# Side-chain chemistry at a minibinder interface with a DUF1492 protein

The site on this DUF1492 domain-containing protein from Clostridia poses a problem of mixed chemistry. Acidic, basic and aromatic side chains lie close together on a largely helical surface, so a partner must cover nonpolar groups while accommodating charges of both signs.

Target sequence: MNPKAYMEEAERLRHRIFRKEHEIDCIRQSAEGIGGKGGDSPKTVSPEPHKMEIAVEKILSLEEEIEETKMELQHLMHEMRKQIQKVADADSRDLLTKRYLEFKPWKVVASELDYSVQHIYYLHNKALEKLRVHQSS

Starting binder, 73 residues: DELTPDERFYASMEMLEELQELYRSMRREGGASDAHREAFWAIRSKYRKLFEEGLVSELLAERVAMVESKMAQ

In silico complex, binder last:
Amino acid sequence: MNPKAYMEEAERLRHRIFRKEHEIDCIRQSAEGIGGKGGDSPKTVSPEPHKMEIAVEKILSLEEEIEETKMELQHLMHEMRKQIQKVADADSRDLLTKRYLEFKPWKVVASELDYSVQHIYYLHNKALEKLRVHQSS
Amino acid sequence: DELTPDERFYASMEMLEELQELYRSMRREGGASDAHREAFWAIRSKYRKLFEEGLVSELLAERVAMVESKMAQ
Repeated sequence: MNPKAYMEEAERLRHRIFRKEHEIDCIRQSAEGIGGKGGDSPKTVSPEPHKMEIAVEKILSLEEEIEETKMELQHLMHEMRKQIQKVADADSRDLLTKRYLEFKPWKVVASELDYSVQHIYYLHNKALEKLRVHQSS
Repeated sequence: DELTPDERFYASMEMLEELQELYRSMRREGGASDAHREAFWAIRSKYRKLFEEGLVSELLAERVAMVESKMAQ
């Protein structure tokens, strides 16, 4: 699998999870006005009961979608892990694991491996070459 | 002025991660502080080149909008 295509798909899945979490957050904030934190007397004193029920059902549906997306991401990551394990060079495996399976920003990867960020980009390109060789048809 | 395709890919991913952490920090603290707003502008400045080239992905643009929405709360 192309490492850039893998990361793009992994980021799409991670973003889908993040978007759904944000949507849940927005629904809960709107529900606070229904659920009683709004102290203003005549406002929403008797909200439509179906409105709260709809909000709860939507949150549950979003949570199911999040779990399905997490499973899809786990499968994608498992396939990448298998490819990384085939790389013989331990330093390359460590770099690839930190970036592609642990999703660490390049600054963190560089710090953990005690390199400059520019040197990490060089090492990353070399590691990708090793990864591609082991992906041969 | 000329980000290579690799440079754009990695810069986009770094920005996505920084925006996610900023969002989660605001969520933990129950809203946006002045420090959060400064951090957002620092992120936008750091990754300004992505925006100047007009190659901000739909995903990145959406995450920026979500962070802005959270700061407005």

All structures and changes in binding described here are computed predictions, not measurements. Each step modifies the parent, meaning the best design so far.

## 1. Methionine 66 to tyrosine

Met66, on the binder's third helix, rests against the target's Phe18, Arg19 and His22. Tyrosine here renders the binder less sticky in the prediction. No reliable pose emerges, but a rigid ring may fit poorly where flexible methionine can adapt.

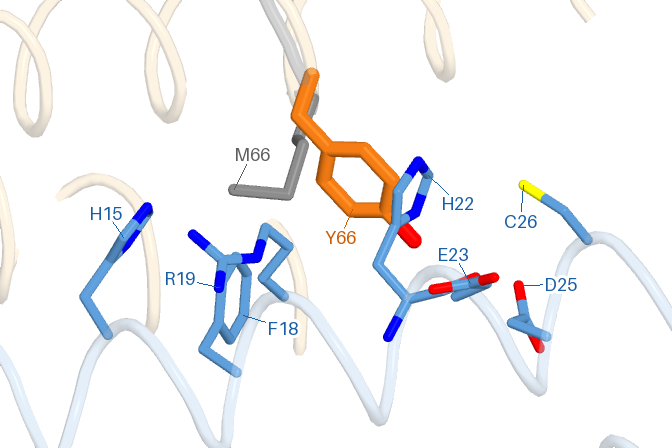
Methionine 66 to tyrosine, overlaid on the parent's pose, with the old side chain gray, the new one orange and target residues, including Phe18, Arg19 and His22, blue. The close-ups each come from a single predicted structure, whose polar contacts are dashed; the text counts only contacts that most of the models share.

## 2. Phenylalanine 9 to tyrosine and glutamate 17 to valine

On the binder's first helix, Phe9 touches target Met7 and Glu8, while Glu17 pairs with target Arg14 beside Pro105 and the like-charged Glu11. Under these substitutions, predicted binding is far worse. The variant cannot be placed with confidence; losing the salt bridge may matter, but the two effects are inseparable.

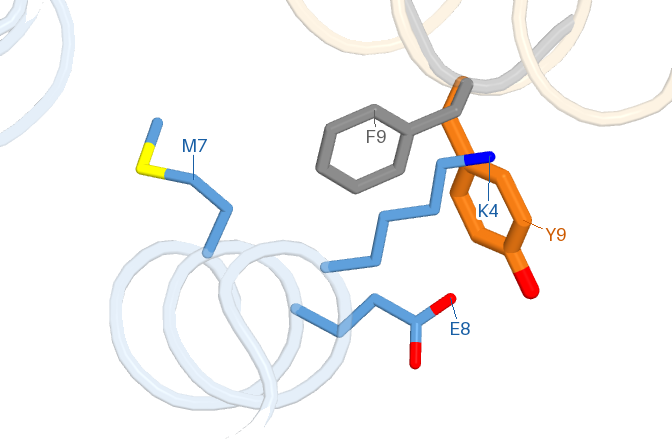
Phenylalanine 9 to tyrosine, overlaid on the parent's pose near target Lys4, Met7 and Glu8.

## 3. Phenylalanine 9 to methionine

If methionine alone replaces the ring lying against target Met7 and Glu8, binding is expected to stay about the same, and the parent is retained. Met9 touches target Lys4 instead, suggesting that the ring is dispensable when another sizeable nonpolar group takes its place.

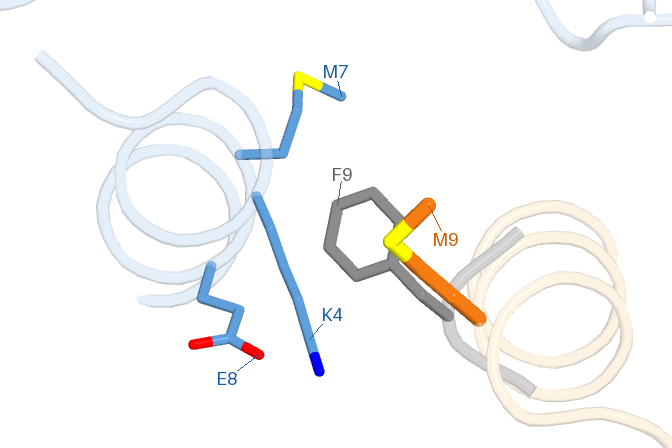
Phenylalanine 9 to methionine, with target Lys4, Met7 and Glu8.

## 4. Glutamate 17 to aspartate

This substitution shortens the binder acid paired with target Arg14 by one methylene group. Modelled engagement intensifies, and the variant becomes the parent. Asp17 remains near target Glu11 and Pro105 but now pairs with Arg99. Elsewhere, binder Tyr10 gains a hydrogen bond to target Asn125, and binder Glu18 a salt bridge to target Lys107. The shorter acid may seat the first helix more favorably.

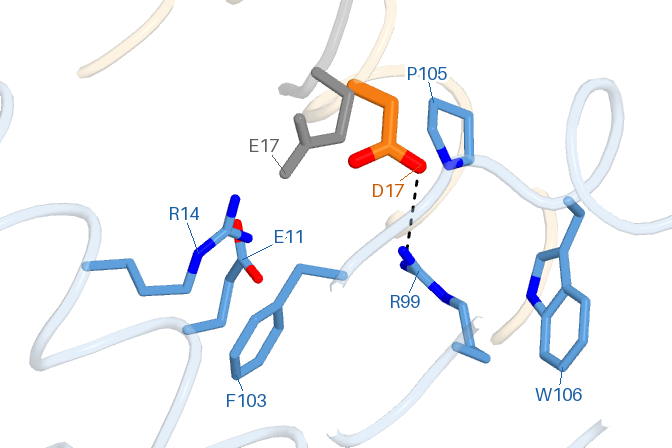
Glutamate 17 to aspartate, with target Glu11, Arg14, Arg99 and Pro105.

## 5. Leucine 59 to lysine

Leu59, on the binder's third helix, lies against target Glu11 and His15. With lysine in place, the binder is predicted to underperform the parent. No dependable pose is available, though the loss of leucine's branched nonpolar surface is a plausible cause.

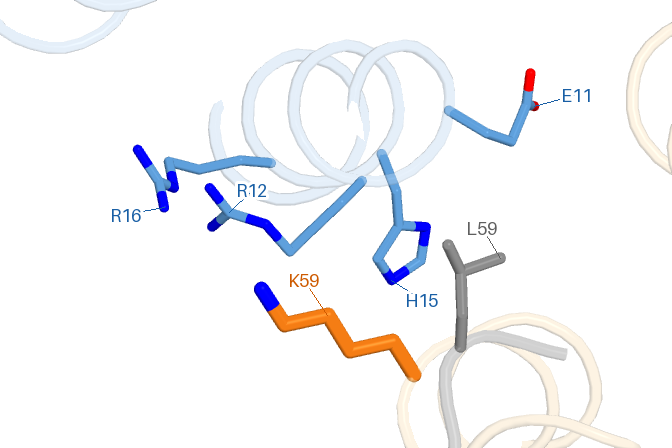
Leucine 59 to lysine, overlaid on the parent's pose near target Glu11, Arg12 and His15.

## 6. Tyrosine 10 to glutamate

Binder Tyr10 nestles among target Trp106, Tyr121 and His124, hydrogen bonding to His124 and Asn125. Glutamate makes the modelled binder far less sticky. Its placement is uncertain, but a small charged group probably cannot replace a ring that supplies both broad packing and a hydroxyl.

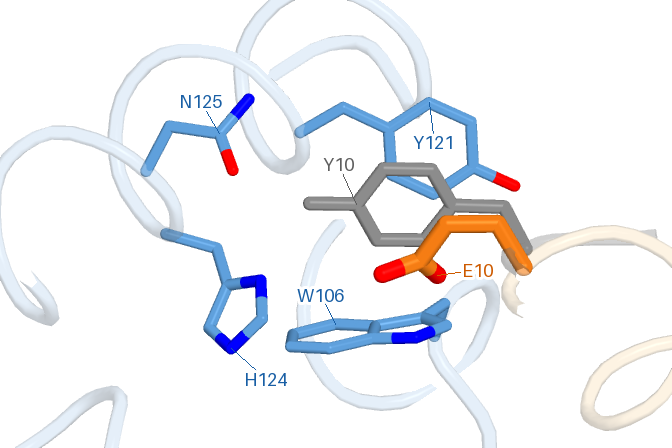
Tyrosine 10 to glutamate, overlaid on the parent's pose near target Trp106, Tyr121, His124 and Asn125.

## 7. Methionine 13 to phenylalanine

Met13, on the binder's first helix, contacts only target Glu11. Under this substitution, computed binding is better, and Phe13 is carried forward. The ring reaches target Met7 and Glu8 as well, and binder Phe9 gains contact with Met7. Wider packing probably helps, since even glutamates offer nonpolar methylene groups to lean on.

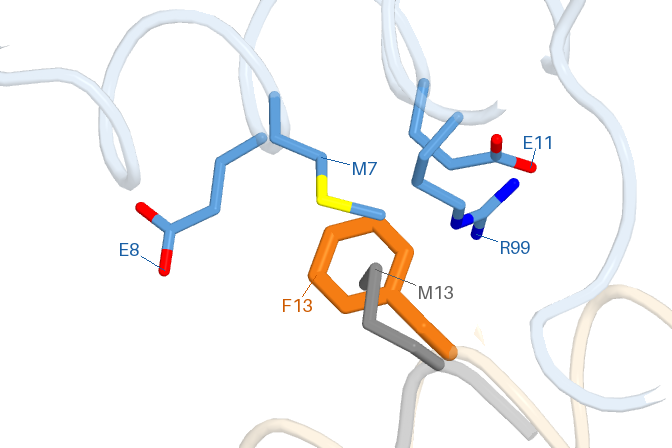
Methionine 13 to phenylalanine, with target Met7, Glu8 and Glu11.

## 8. Glutamine 20 to arginine

Further along that helix, Gln20 leans on target Phe18. If arginine is introduced, binding is expected to weaken greatly. Arg20 keeps that contact but approaches target Arg14, the pose shifts, and binder Tyr10 loses its hydrogen bonds and its packing against target Tyr121. Repulsion between the arginines may thus disturb distant contacts.

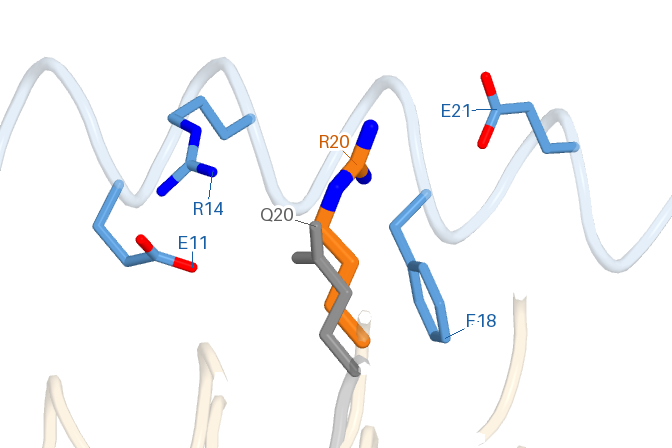
Glutamine 20 to arginine, with target Arg14 and Phe18.

## 9. Leucine 16 to arginine and aspartate 17 to histidine

Binder Leu16 touches target Glu11, while its neighbor Asp17 pairs with target Arg99 and rests on Pro105. Predicted engagement by the double variant wanes sharply. There is no trustworthy pose; removing the acid, adding a bulky cation, or both could be responsible.

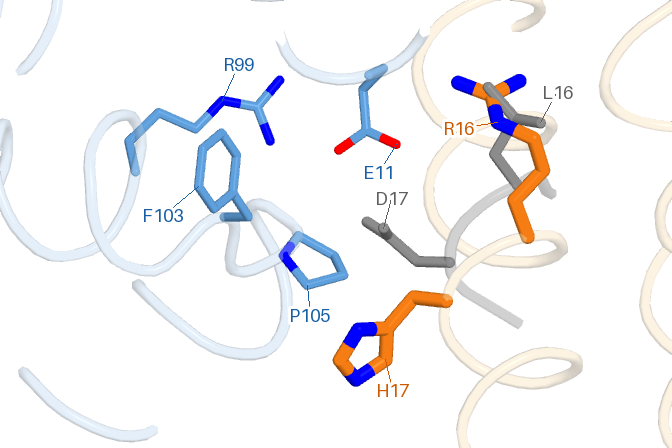
Leucine 16 to arginine and aspartate 17 to histidine, with target Glu11, Arg99 and Pro105.

## 10. Glutamate 14 to aspartate and glutamine 20 to glutamate

Binder Glu14 only grazes target Tyr121, and Gln20 contacts target Phe18. With both substitutions in place, the binder outperforms the parent in the prediction and replaces it. Asp14 hydrogen bonds to Tyr121, while Glu20 keeps Phe18 and pairs with target Arg14, despite the nearby Glu11. Binder Asp6 also gains a hydrogen bond to target Asn125. An acid plausibly suits Arg14 where arginine did not, although neither substitution can be credited alone.

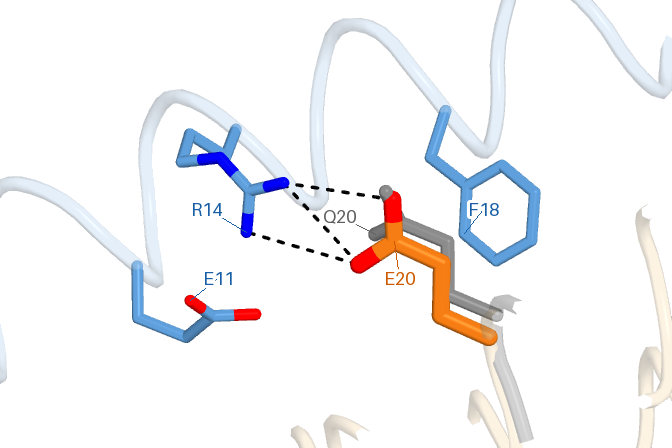
Glutamine 20 to glutamate, with target Glu11, Arg14 and Phe18.

## 11. Leucine 59 to glutamate

Binder Leu59 now spans target Glu11, Arg12 and His15. Glutamate leaves the binder far less sticky by computation. Glu59 retains only His15, and binder Tyr10 loses its hold on target Tyr121, although other contacts form. Since lysine also fares poorly, this position probably favors nonpolar packing over either charge.

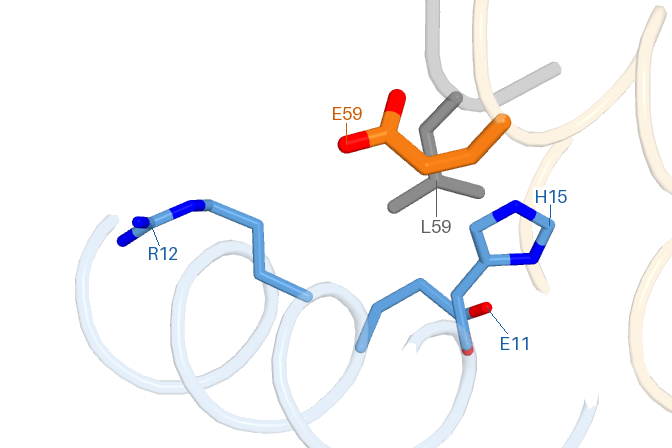
Leucine 59 to glutamate, with target Glu11, Arg12 and His15.

## 12. Tyrosine 23 to isoleucine

Tyr23, on the binder's first helix, meets target Phe18 and His22 and hydrogen bonds to the latter. With isoleucine, modelled binding is far worse. Ile23 touches only Phe18, so tyrosine's reach and hydroxyl are probably what secure His22.

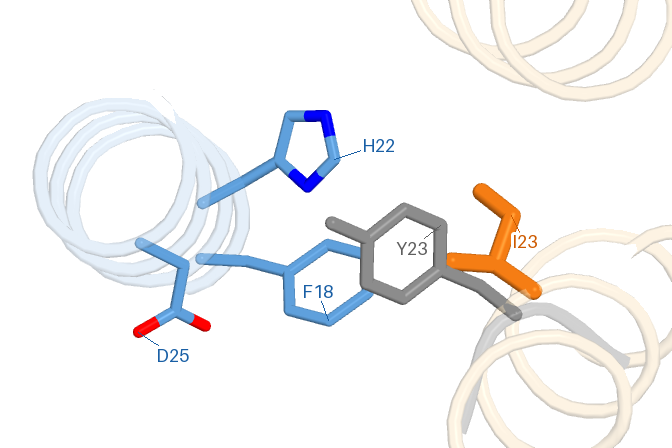
Tyrosine 23 to isoleucine, with target Phe18, His22 and Asp25.

## 13. Phenylalanine 9 to serine and arginine 24 to glutamine

Binder Phe9 covers target Lys4 and Met7, while Arg24 lies against target Phe18 and pairs with Glu21. If both substitutions are introduced, binding is predicted to weaken greatly. Ser9 makes no lasting contact, and Gln24 merely brushes Phe18 and Glu21. Lost packing and the lost salt bridge may both contribute.

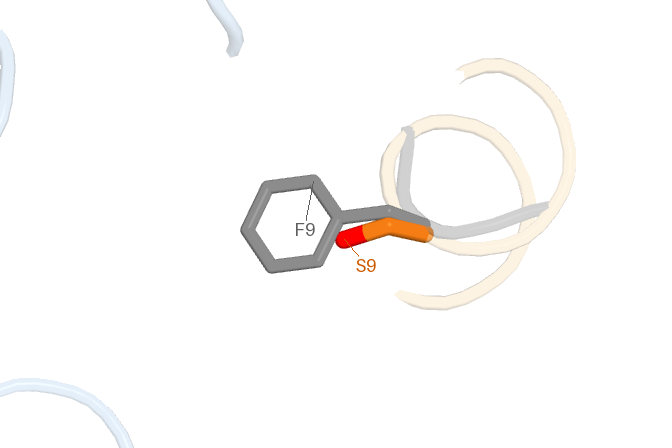
Phenylalanine 9 to serine, with the parent overlaid on the new pose and no target residue near enough to draw.

## 14. Arginine 63 to proline

Binder Arg63 pairs with target Glu11, hydrogen bonds to His15 and touches Phe18. Computed engagement by the proline variant falls steeply. The pose is unresolved, but proline lacks arginine's charge and reach and, having no backbone amide hydrogen, may distort the third helix.

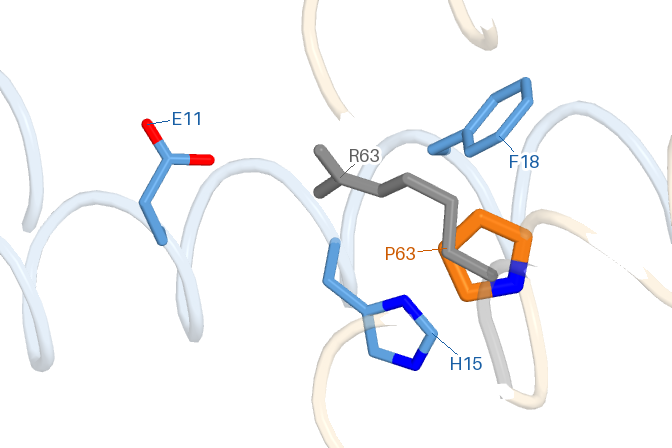
Arginine 63 to proline, with target Glu11, His15 and Phe18.

## 15. Phenylalanine 13 to histidine and leucine 59 to lysine

Binder Phe13 contacts target Met7, Glu8 and Glu11; binder Leu59 contacts target Glu11, Arg12 and His15. With both replaced, the binder is predicted to underperform the parent by a wide margin. His13 keeps the same partners, whereas Lys59 loses Arg12, and binder Tyr10 parts from target Tyr121. The contacts alone scarcely explain so large a decline, which may reflect the cost of burying more polar groups.

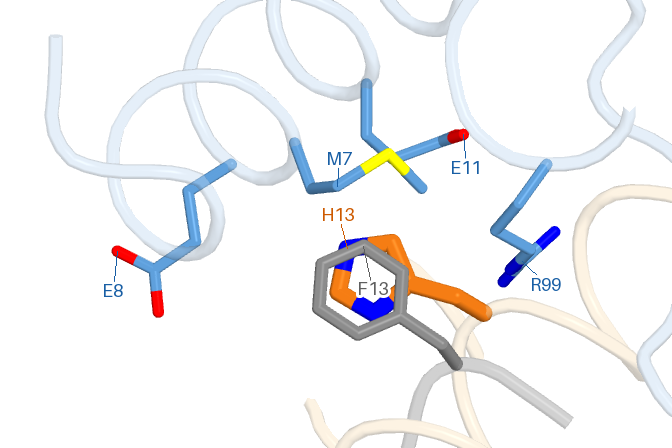
Phenylalanine 13 to histidine, with target Met7, Glu8 and Glu11.

## 16. Glutamate 20 to aspartate and glutamine 73 to threonine

Binder Glu20 engages target Arg14 and Phe18, while the terminal Gln73 skims target His22, Cys26 and Gln29. Predicted engagement wanes greatly. Asp20 loses both partners yet remains near the like-charged target Glu11, and Thr73 has no stable contact. Insufficient reach at position 20 is the likelier cause, though it is not tested alone.

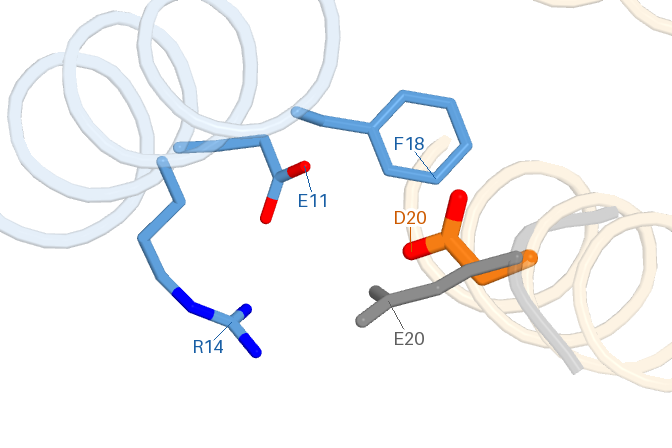
Glutamate 20 to aspartate, with target Glu11, Arg14 and Phe18.

## What the predictions favor

The best design is that of step 10, with far better predicted binding than the start and a confidently modelled interface. It combines methionine 13 to phenylalanine, glutamate 14 to aspartate, glutamate 17 to aspartate and glutamine 20 to glutamate.

Final sequence: DELTPDERFYASFDMLDELEELYRSMRREGGASDAHREAFWAIRSKYRKLFEEGLVSELLAERVAMVESKMAQ

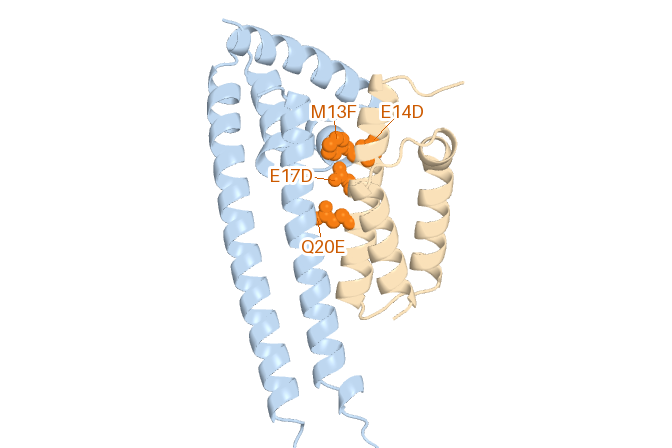
The final complex, with the target pale blue, the binder pale orange and side chains that differ from the start as orange spheres.

On the binder's first helix, the predictions favor aromatic side chains: Tyr10 against target Trp106, Tyr121 and His124, Phe13 across target Met7, Glu8 and Glu11, and Tyr23 beside target Phe18 and His22. Position 9 accepts methionine as well as phenylalanine. Between the rings, acids of suitable length are preferred, with a short Asp17 facing target Arg99. Paired substitutions give more tentative support to Asp14 near target Tyr121, a longer Glu20 facing target Arg14, and a basic Arg24 opposite target Glu21.

On the third helix, the predictions favor nonpolar Leu59, basic Arg63 and flexible Met66 around target His15 and Phe18. They argue against either charge at binder position 59, an acid at 10, arginine at 20, a short aliphatic group at 23, proline at 63 and a bulky tyrosine at 66.